Interviewer: How does an antibody grip a largely helical surface where greasy side chains lie among lysines and acids, whose charges are costly to bury? That is the problem on ribonuclease VapC.

The target sequence is: MIGLDTNVLVRYIMQDEAKQAAKATKLIEGLTAQEPGFITLVSVVELVWVLSSSYDLAREQVVQALDVILRSKQLVVDQAEHVVRALRAYGAGSADFADCLIERTAVAAGCTKTMTFDVGASKTAGMTLIQ

The starting Fv is: VH: EVQLQQSGTVLARPGASVKMSCEASGYTNFLTANHWVKQRPGQGLEWIGAIFVAIGKTSYIQKFKGKAKLTAVTSTTSVYMELSSLTNEDSAVYYCTLTEVFGTLEYWGQGTLVTVSA VL: EIVLTQSPVTLSVTPGDSVSLSCRASRDLDGFQHWFQQTSHESPRLLIKYLSLKLSGIPSRFSGSGSGTDFTLSINSVETEDFGMYFCQQWVFTMYTFGGGTKLEIK

Predicted starting complex, target first:
């Protein structure tokens, strides 16, 4: 099992630098369920940010891009079930993906709530507003 | 499973333009590239170019720049190729293929026959 | 432009023979070399990707090998359904090219 950095995923998904995109595609298509690539939570958050901020993808396009990764049998996403739930909340609302994932991973750790100063996160990411 | 359905045979005169279509079924993601390949009777395969539907990026081999134009309809799974200024050398079968992102040409349509005659 | 030169142009064999089809590239392909089959009046079919990776459903008698600029498709014990055209293909830097093809025909 090998780790995949965010830039490998960006080259694979966006195909925007021909040489690196070809190498990233060869690497990922050569992986198997028995010898998969691993994607950390940090890389997931960074990937969403790069796609939305640097490539100006709409929320639904970001969701679809992450869906490619989550459905790939040769790729293992850290805490995939919580990433899926955060991605669902992100696509359905207005909160940042990082906030959705913070809330989901806090629940997974046994937290009863996640506190925030952000009104938007309290309404659409499942957090609790500090009054 | 991904399946590609191409539009029917085209008869055209020299100098005209033709527009052909490729419709994908079983496809669920906007992150695809749709490629077109030319094959003249009794000859080999020639890559024309591709369209990355998500960002509208097109790529053509130099020979087909200005000859072929690829477009996509974002509300459907349809991709189009227009060939302009037709000559007898444009008489061929044109295949569409589809990749998830760029990759190997795994999925192929049945081909569209174009015949150019005076 | 990357040029792929296939040899022989035509290969006449009897069913049961074992054969090798050659492809030579004008430059190193970094392993981005693939093989297609086209039997009469059908769309091309991807057999082998990235030198040697067979697609699902490809018979075990097919194998690919090579490195750098020299590549080989091997067919161990040719069957009657194998006759047709075989194309070498590459897509280094997302620019796709095909070789001229090798015709495998019955002797």
């Amino acid at each position: 099992m090998i780790g995949l950095d965010t830039n490998v995923l960006v080259r694979y998904i966006m195909q925007d630098e021909a040489k690196q995109a070809a190498k990233a595609t060869k690497l990922i298509e050569g992986l198997t369920a028995q010898e998969p690539g691993f994607i950390t939570l940090v890389s997931v958050v960074e990937l969403v940010w790069v796609l939305s901020s640097s490539y100006d993808l709409a929320r639904e396009q970001v969701v679809q891009a992450l869906d490619v990764i989550l459905r790939s049998k040769q790729l293992v996403v850290d805490q995939a079930e919580h990433v899926v739930r955060a991605l669902r909340a992100y696509g359905a609302g207005s909160a940042d993906f990082a906030d959705c994932l913070i809330e989901r991973t806090a629940v997974a750790a046994g937290c009863t709530k996640t506190m925030t100063f952000d009104v938007g996160a309290s309404k659409t990411a499942g957090m609790t507003l500090i009054q | 499973e991904v399946q590609l359905q191409q539009s029917g045979t085209v008869l055209a005169r020299p100098g005209a333009s033709v527009k052909m279509s490729c419709e994908a079924s079983g496809y669920t993601n906007f992150l695809t590239a749709n490629h077109w390949v030319k094959q003249r009777p009794g000859q080999g395969l020639e890559w024309i170019g591709a369209i990355f539907v998500a960002i509208g990026k097109t790529s053509y081999i130099q020979k087909f720049k200005g000859k072929a134009k690829l477009t996509a309809v974002t509300s459907t799974t349809s991709v189009y190729m227009e060939l302009s200024s037709l000559t007898n050398e444009d008489s061929a079968v044109y295949y569409c293929t589809l990749t998830e992102v760029f990759g190997t040409l795994e999925y192929w349509g049945q081909g569209t026959l174009v015949t150019v005659s005076a | 432009e990357i040029v792929l030169t296939q040899s022989p142009v035509t290969l006449s064999v009897t069913p049961g023979d074992s054969v090798s089809l050659s492809c030579r590239a004008s430059r190193d392909l970094d392993g981005f070399q693939h093989w297609f089959q086209q039997t009469s009046h059908e769309s091309p079919r991807l057999l082998i990707k990235y030198l040697s990776l067979k697609l699902s459903g490809i018979p075990s008698r097919f194998s690919g090998s090579g490195s750098g600029t020299d590549f080989t498709l091997s067919i161990n014990s040719v069957e009657t359904e194998d006759f047709g055209m075989y194309f070498c293909q590459q897509w280094v830097f997302t620019m796709y090219t095909f070789g001229g093809g090798t015709k495998l025909e019955i002797k």

Designer: Every structure and outcome here is computed, and none is measured. Numbering runs sequentially along each chain, with no antibody scheme. Binder residues are labelled heavy or light, and unlabelled ones belong to the target.

Interviewer: The starting design has no reliable pose from which to read contacts. Would the heavy I55V/light W91P variant, altered in CDR-H2 and CDR-L3, be expected to bind less well?

Designer: Yes, weaker binding is predicted, so the start remains the current lead. The variant's pose is also uncertain, leaving no contacts to explain the result.

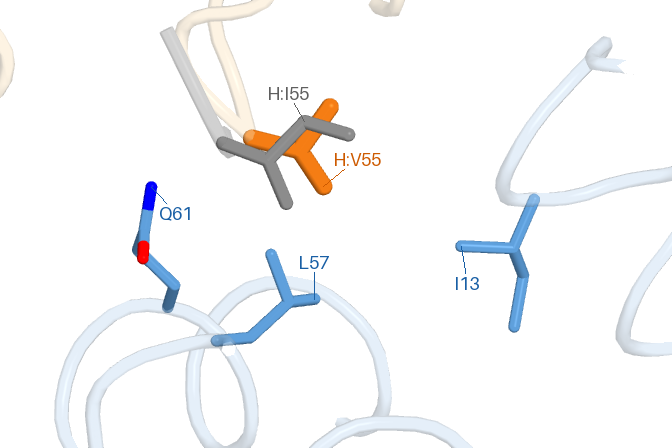
Heavy I55V near target I13, L57 and Q61, with the old binder laid onto the new pose, the old side chain gray, the new one orange and target residues blue. Here and below, any dashes link polar atoms that lie close in one sampled model; the text follows the consensus of the predictions, so the two can differ.

Interviewer: With old contacts still unknown, I'm curious whether heavy V101A/light V92L, in CDR-H3 and CDR-L3, is predicted to hold the target more firmly.

Designer: Yes, far more firmly in the prediction, and it becomes the current lead. A credible pose appears, with heavy A101 against Y12 and light L92 against K19. The smaller alanine may let its loop settle beside the tyrosine, though either replacement could be responsible.

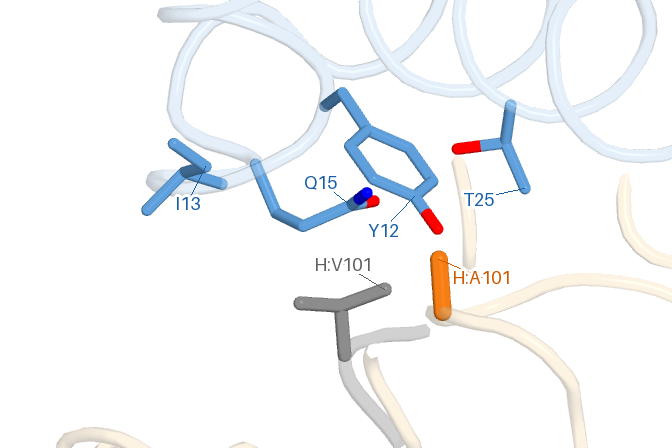
Heavy V101A with target Y12, I13, Q15 and T25.

Interviewer: Heavy G103, in CDR-H3, grazes T25 and E29, while light F93, in CDR-L3, rests on A18 and K19. True or false: heavy G103A/light F93G strengthens modelled binding.

Designer: False; predicted binding gets far weaker, and the lead stands. Heavy A103 meets E29, but light G93 only brushes A18. The backbones of heavy N29 and heavy T104 lose their hydrogen bonds to S72 and E29, respectively. Removing the ring or crowding CDR-H3 could each be costly.

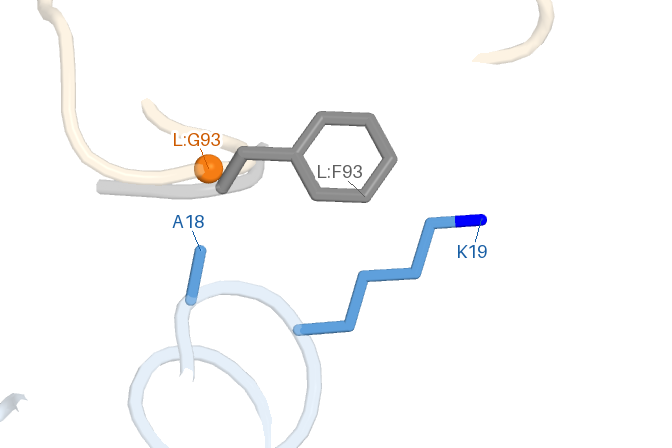
Light F93G with target A18 and K19.

Interviewer: Light T94 lightly touches Q15, A18, A21 and A22, as heavy G103 does T25 and E29. Would heavy G103A/light T94Y be predicted to bind less well than the current lead?

Designer: Yes, far weaker binding is expected, so neither is kept. No dependable pose remains. Both replacements add bulk close to the target, so crowding is plausible, but no contacts confirm it.

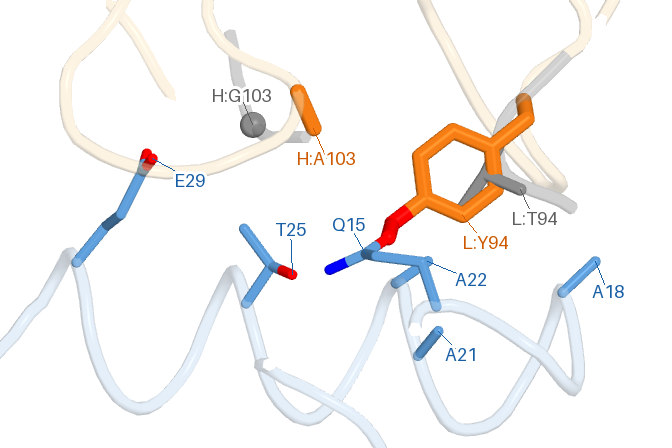
Light T94Y and heavy G103A with target Q15, A18, A21, A22, T25 and E29.

Interviewer: In CDR-H1, the heavy N29 backbone hydrogen-bonds to S72, and in CDR-L1, light D30 forms a salt bridge with K23. As computed, does heavy N29S/light D30Y leave the target bound more firmly?

Designer: No, far less firmly as modelled, and the lead stays. This variant cannot be placed with confidence. Tyrosine lacks the charge that pairs with the lysine, which may matter, although the serine's effect cannot be separated.

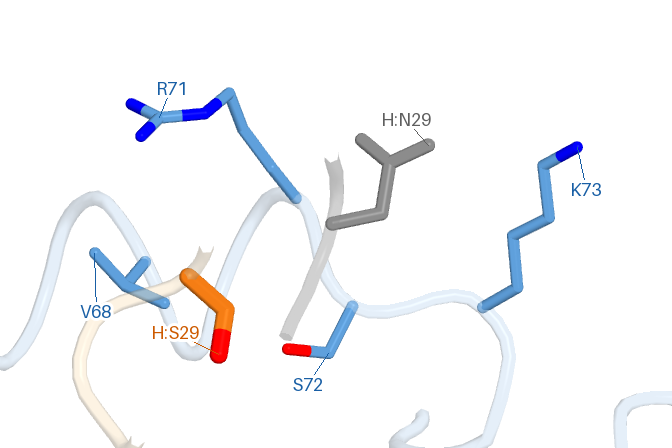
Heavy N29S, with the variant laid onto the earlier design's pose, near target V68, R71, S72 and K73.

Interviewer: Heavy E100, in CDR-H3, skims Y12, T25, I28 and E29. True or false: heavy E100Q strengthens computed binding.

Designer: True, predicted binding improves, making this the current lead. Heavy Q100 hydrogen-bonds to Y12 and lies against both Y12 and E29. Glutamine keeps roughly the shape of glutamate but is neutral and can donate hydrogen bonds, so it probably relieves repulsion from E29 while suiting the tyrosine.

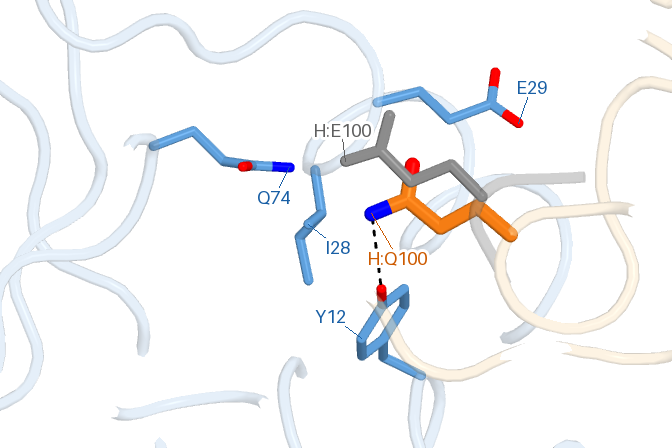
Heavy E100Q with target Y12, I28, E29 and Q74.

Interviewer: Heavy A101 sits against Y12. Would the heavy A101Y variant be expected to bind less well?

Designer: Yes, much weaker binding is predicted, so alanine stays. The new tyrosine contacts Y12, I13 and Q15 and hydrogen-bonds to the I13 backbone, and heavy F30 reaches R71. However, heavy Q100 loses its bond and packing with Y12, and heavy L31 leaves A65. The large ring seems to win its own contacts at its neighbours' expense.

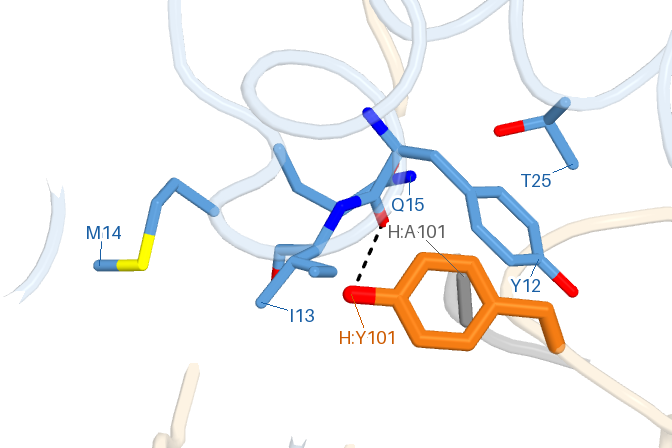
Heavy A101Y with target Y12, I13, M14, Q15 and T25.

Interviewer: In CDR-H2, heavy A54 hardly reaches Q61 and Q64, while heavy I55 presses on M14 and L57 and bonds through its backbone to Q61. I wonder whether heavy A54S/I55Y is expected to grip more firmly.

Designer: No, about as firmly by prediction, and the lead is unchanged. Heavy S54 has no lasting contact, and heavy Y55 only grazes I13 and M14. Heavy L31 slips off A65, and heavy Q100 stops packing against Y12 and E29. Meanwhile heavy N29 gains V68, and heavy F30 gains Q61 and Q64, which may offset the losses.

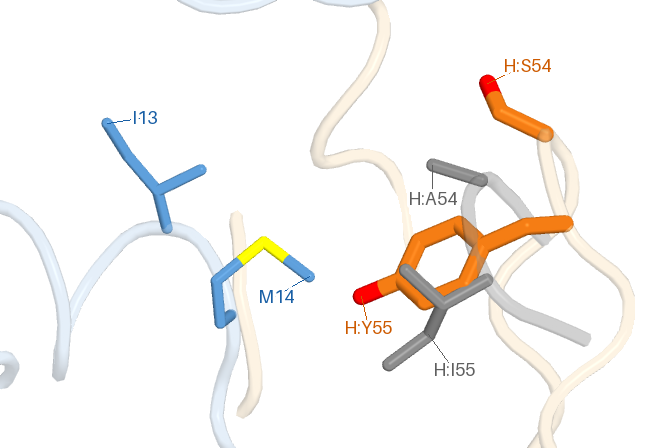
Heavy I55Y and heavy A54S, with the old binder laid onto the new pose, near target I13 and M14.

Interviewer: Heavy L31, in CDR-H1, nestles against Y12, A65 and V68, and heavy F102 against Q15. True or false: heavy L31G/F102Y strengthens predicted binding.

Designer: False; computed binding gets weaker, and both are dropped. Heavy Y102 still meets Q15, but heavy G31 keeps only a faint touch on V68, and heavy Q100 loses its packing with E29. Stripping leucine from a nonpolar patch is the likelier cause, though this pair cannot prove it.

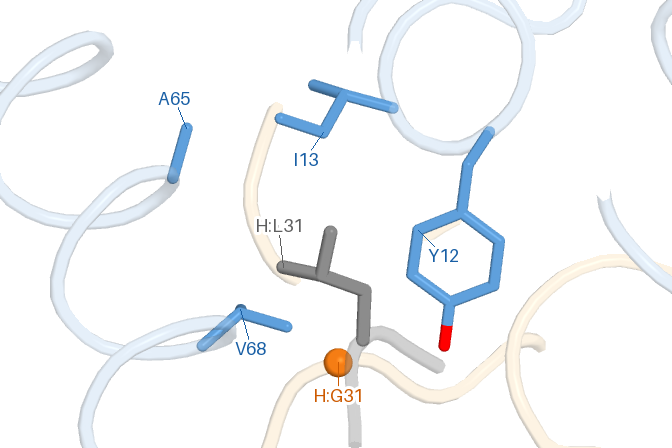
Heavy L31G with target Y12, I13, A65 and V68.

Interviewer: Heavy A54 still only brushes Q61 and Q64, and light F93 lies on A18 and K19. Would heavy A54F/light F93E be expected to bind less well?

Designer: No; better binding is predicted, and this becomes the current lead. Heavy F54 spans I13, L57, Q61 and A65, while light E93 lies along K19 and forms a salt bridge with it. Heavy N29 gains V68, heavy F30 gains Q64 and heavy A101 gains Q15, whereas heavy L31 gives up Y12 and A65, and heavy I55 its bond to Q61. Filling a mostly hydrophobic patch and pairing a charge could both help, so neither gets sole credit.

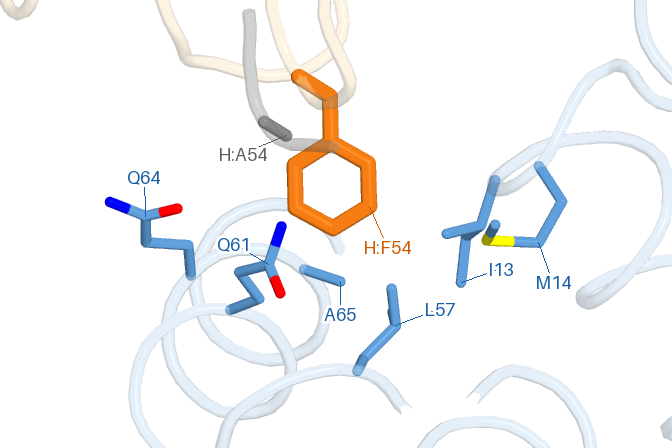
Heavy A54F with target I13, M14, L57, Q61, Q64 and A65.

Interviewer: Light Y96, in CDR-L3, makes no consistent target contact. Is light Y96R predicted to leave the target held more firmly?

Designer: No, less firmly in the model, so tyrosine stays. Arginine finds no stable target partner either. Light K49 gains a hydrogen bond to the E29 backbone, but heavy F54 loses I13 and A65, and light T94 loses its bond to the A18 backbone. The tyrosine may support the binding loops from behind.

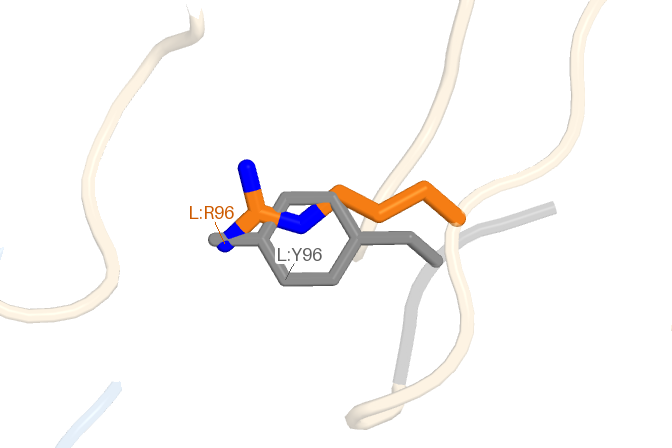
Light Y96R, with no target residue near enough to draw.

Interviewer: Heavy F30 leans on Q64, and light W91 covers A22 and T25. True or false: heavy F30A/light W91V strengthens modelled binding.

Designer: False; binding is predicted to weaken, and the lead holds. Heavy A30 retains Q64, but light V91 scarcely reaches A22. Heavy L31 regains A65, heavy F102 trades Q15 for packing and a backbone bond with Y12, heavy A101 loses Q15, and heavy F52 loses I13. Valine probably cannot replace tryptophan's broad face on the helix, though the alanine may contribute.

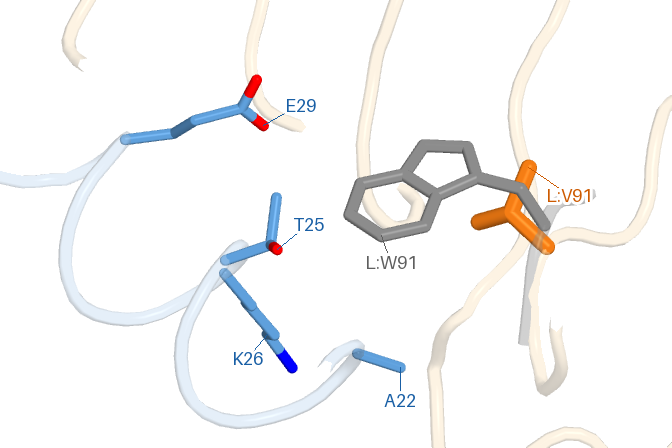
Light W91V with target A22, T25, K26 and E29.

Interviewer: Light F32, in CDR-L1, lies across A22, K23 and K26, and heavy G103 skims T25 and E29. Would heavy G103D/light F32W be predicted to bind less well?

Designer: Yes, far weaker binding is expected, and neither is carried forward. Light W32 keeps the same partners and heavy D103 grazes E29, but the pose shifts. Heavy F102 moves from Q15 to Y12, I28 and S72, while heavy F52 leaves I13 and heavy A101 leaves Q15. An acid near E29, a bulkier ring, or both may drive the movement.

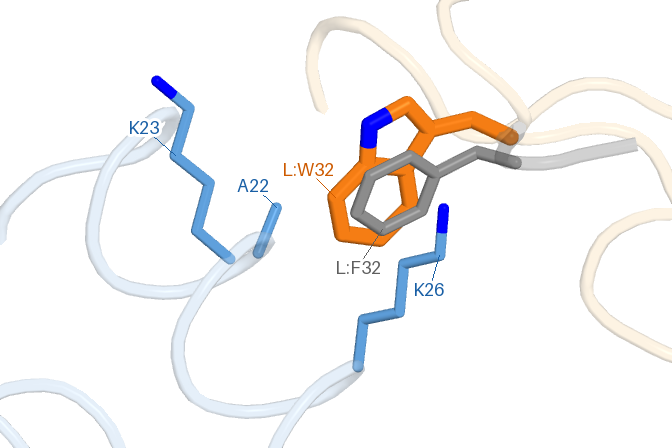
Light F32W with target A22, K23 and K26.

Interviewer: Heavy A101 contacts Y12 and Q15, with heavy G103 just touching T25 and E29. I'm curious whether heavy A101S/G103D is expected to bind more firmly.

Designer: No, far less firmly by prediction, so the lead remains. Heavy S101 only brushes Y12, T25 and E29, and heavy D103 presses its negative charge against that of E29. Heavy T104 loses its hydrogen bonds to E29, and heavy F52 loses I13. Repulsion is a likely contributor, and the more polar serine may also pack poorly.

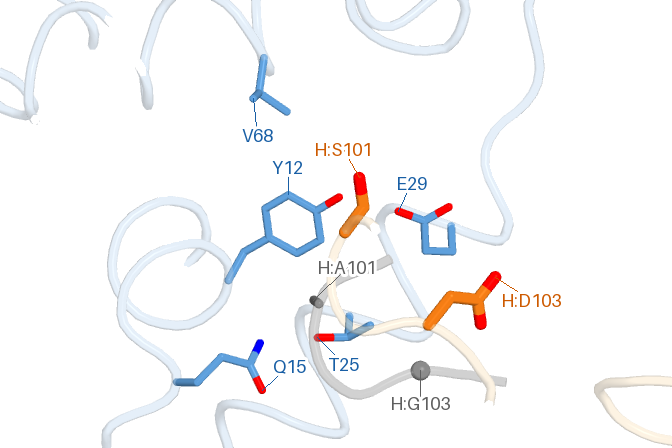
Heavy A101S and heavy G103D with target Y12, Q15, T25, E29 and V68.

Interviewer: Heavy L31 now rests on I13 and V68. True or false: heavy L31V strengthens predicted binding.

Designer: False; modelled binding gets weaker, so leucine stays. Valine reaches only V68, while heavy F54 loses A65 and light T94 stops packing against A18. Together with the glycine variant, this suggests that the position needs reach as well as hydrophobicity.

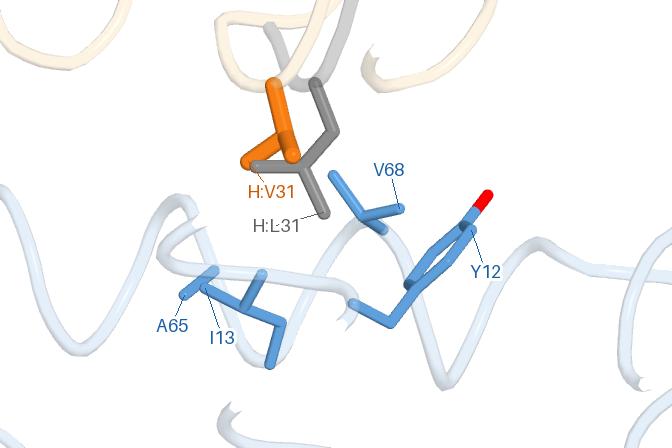
Heavy L31V with target Y12, I13, A65 and V68.

Interviewer: Which design comes out best overall?

Designer: The one carrying heavy A54F/E100Q/V101A and light V92L/F93E. It has a confidently modelled interface and is predicted to bind far better than the start.

Its sequence is: VH: EVQLQQSGTVLARPGASVKMSCEASGYTNFLTANHWVKQRPGQGLEWIGAIFVFIGKTSYIQKFKGKAKLTAVTSTTSVYMELSSLTNEDSAVYYCTLTQAFGTLEYWGQGTLVTVSA VL: EIVLTQSPVTLSVTPGDSVSLSCRASRDLDGFQHWFQQTSHESPRLLIKYLSLKLSGIPSRFSGSGSGTDFTLSINSVETEDFGMYFCQQWLETMYTFGGGTKLEIK

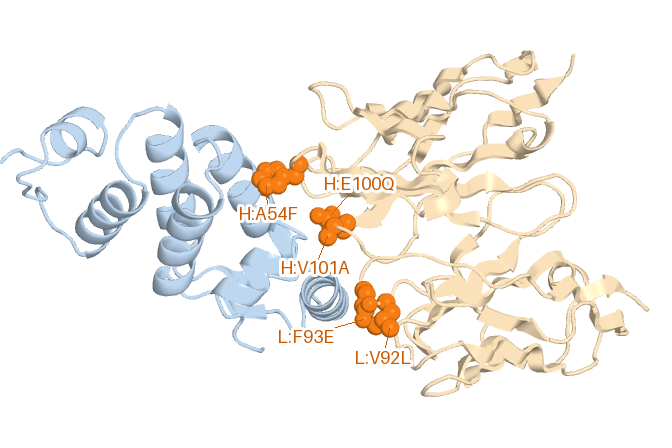
The whole final complex, with the target pale blue, the binder pale orange and side chains that differ from the start as orange spheres.

Interviewer: What does this target want from a binder?

Designer: The predictions favor substantial nonpolar side chains over I13, M14, L57, A65 and V68, supplied by heavy L31, heavy F52, heavy F54 and heavy I55. Along the helix from A18 to E29, they favor aromatic faces at light F32, light Y50 and light W91, with polar partners around them: light E93 pairs with K19, light T94 bonds to the A18 backbone, and heavy T104 and light Y50 bond to E29.

In CDR-H3, they favor a small alanine at heavy 101 against Y12 and Q15, and neutral glutamine at heavy 100, although its bond to Y12 is not among the final design's firm contacts. Glycine looks safest at heavy 103, with the caveat that every replacement there comes paired with another.

The predictions argue against acids near E29, bulk at heavy 101, and shorter side chains at heavy 31 or, less certainly, light 91. They also favor keeping light Y96, since a residue with no steady target contact may still hold the interface in shape.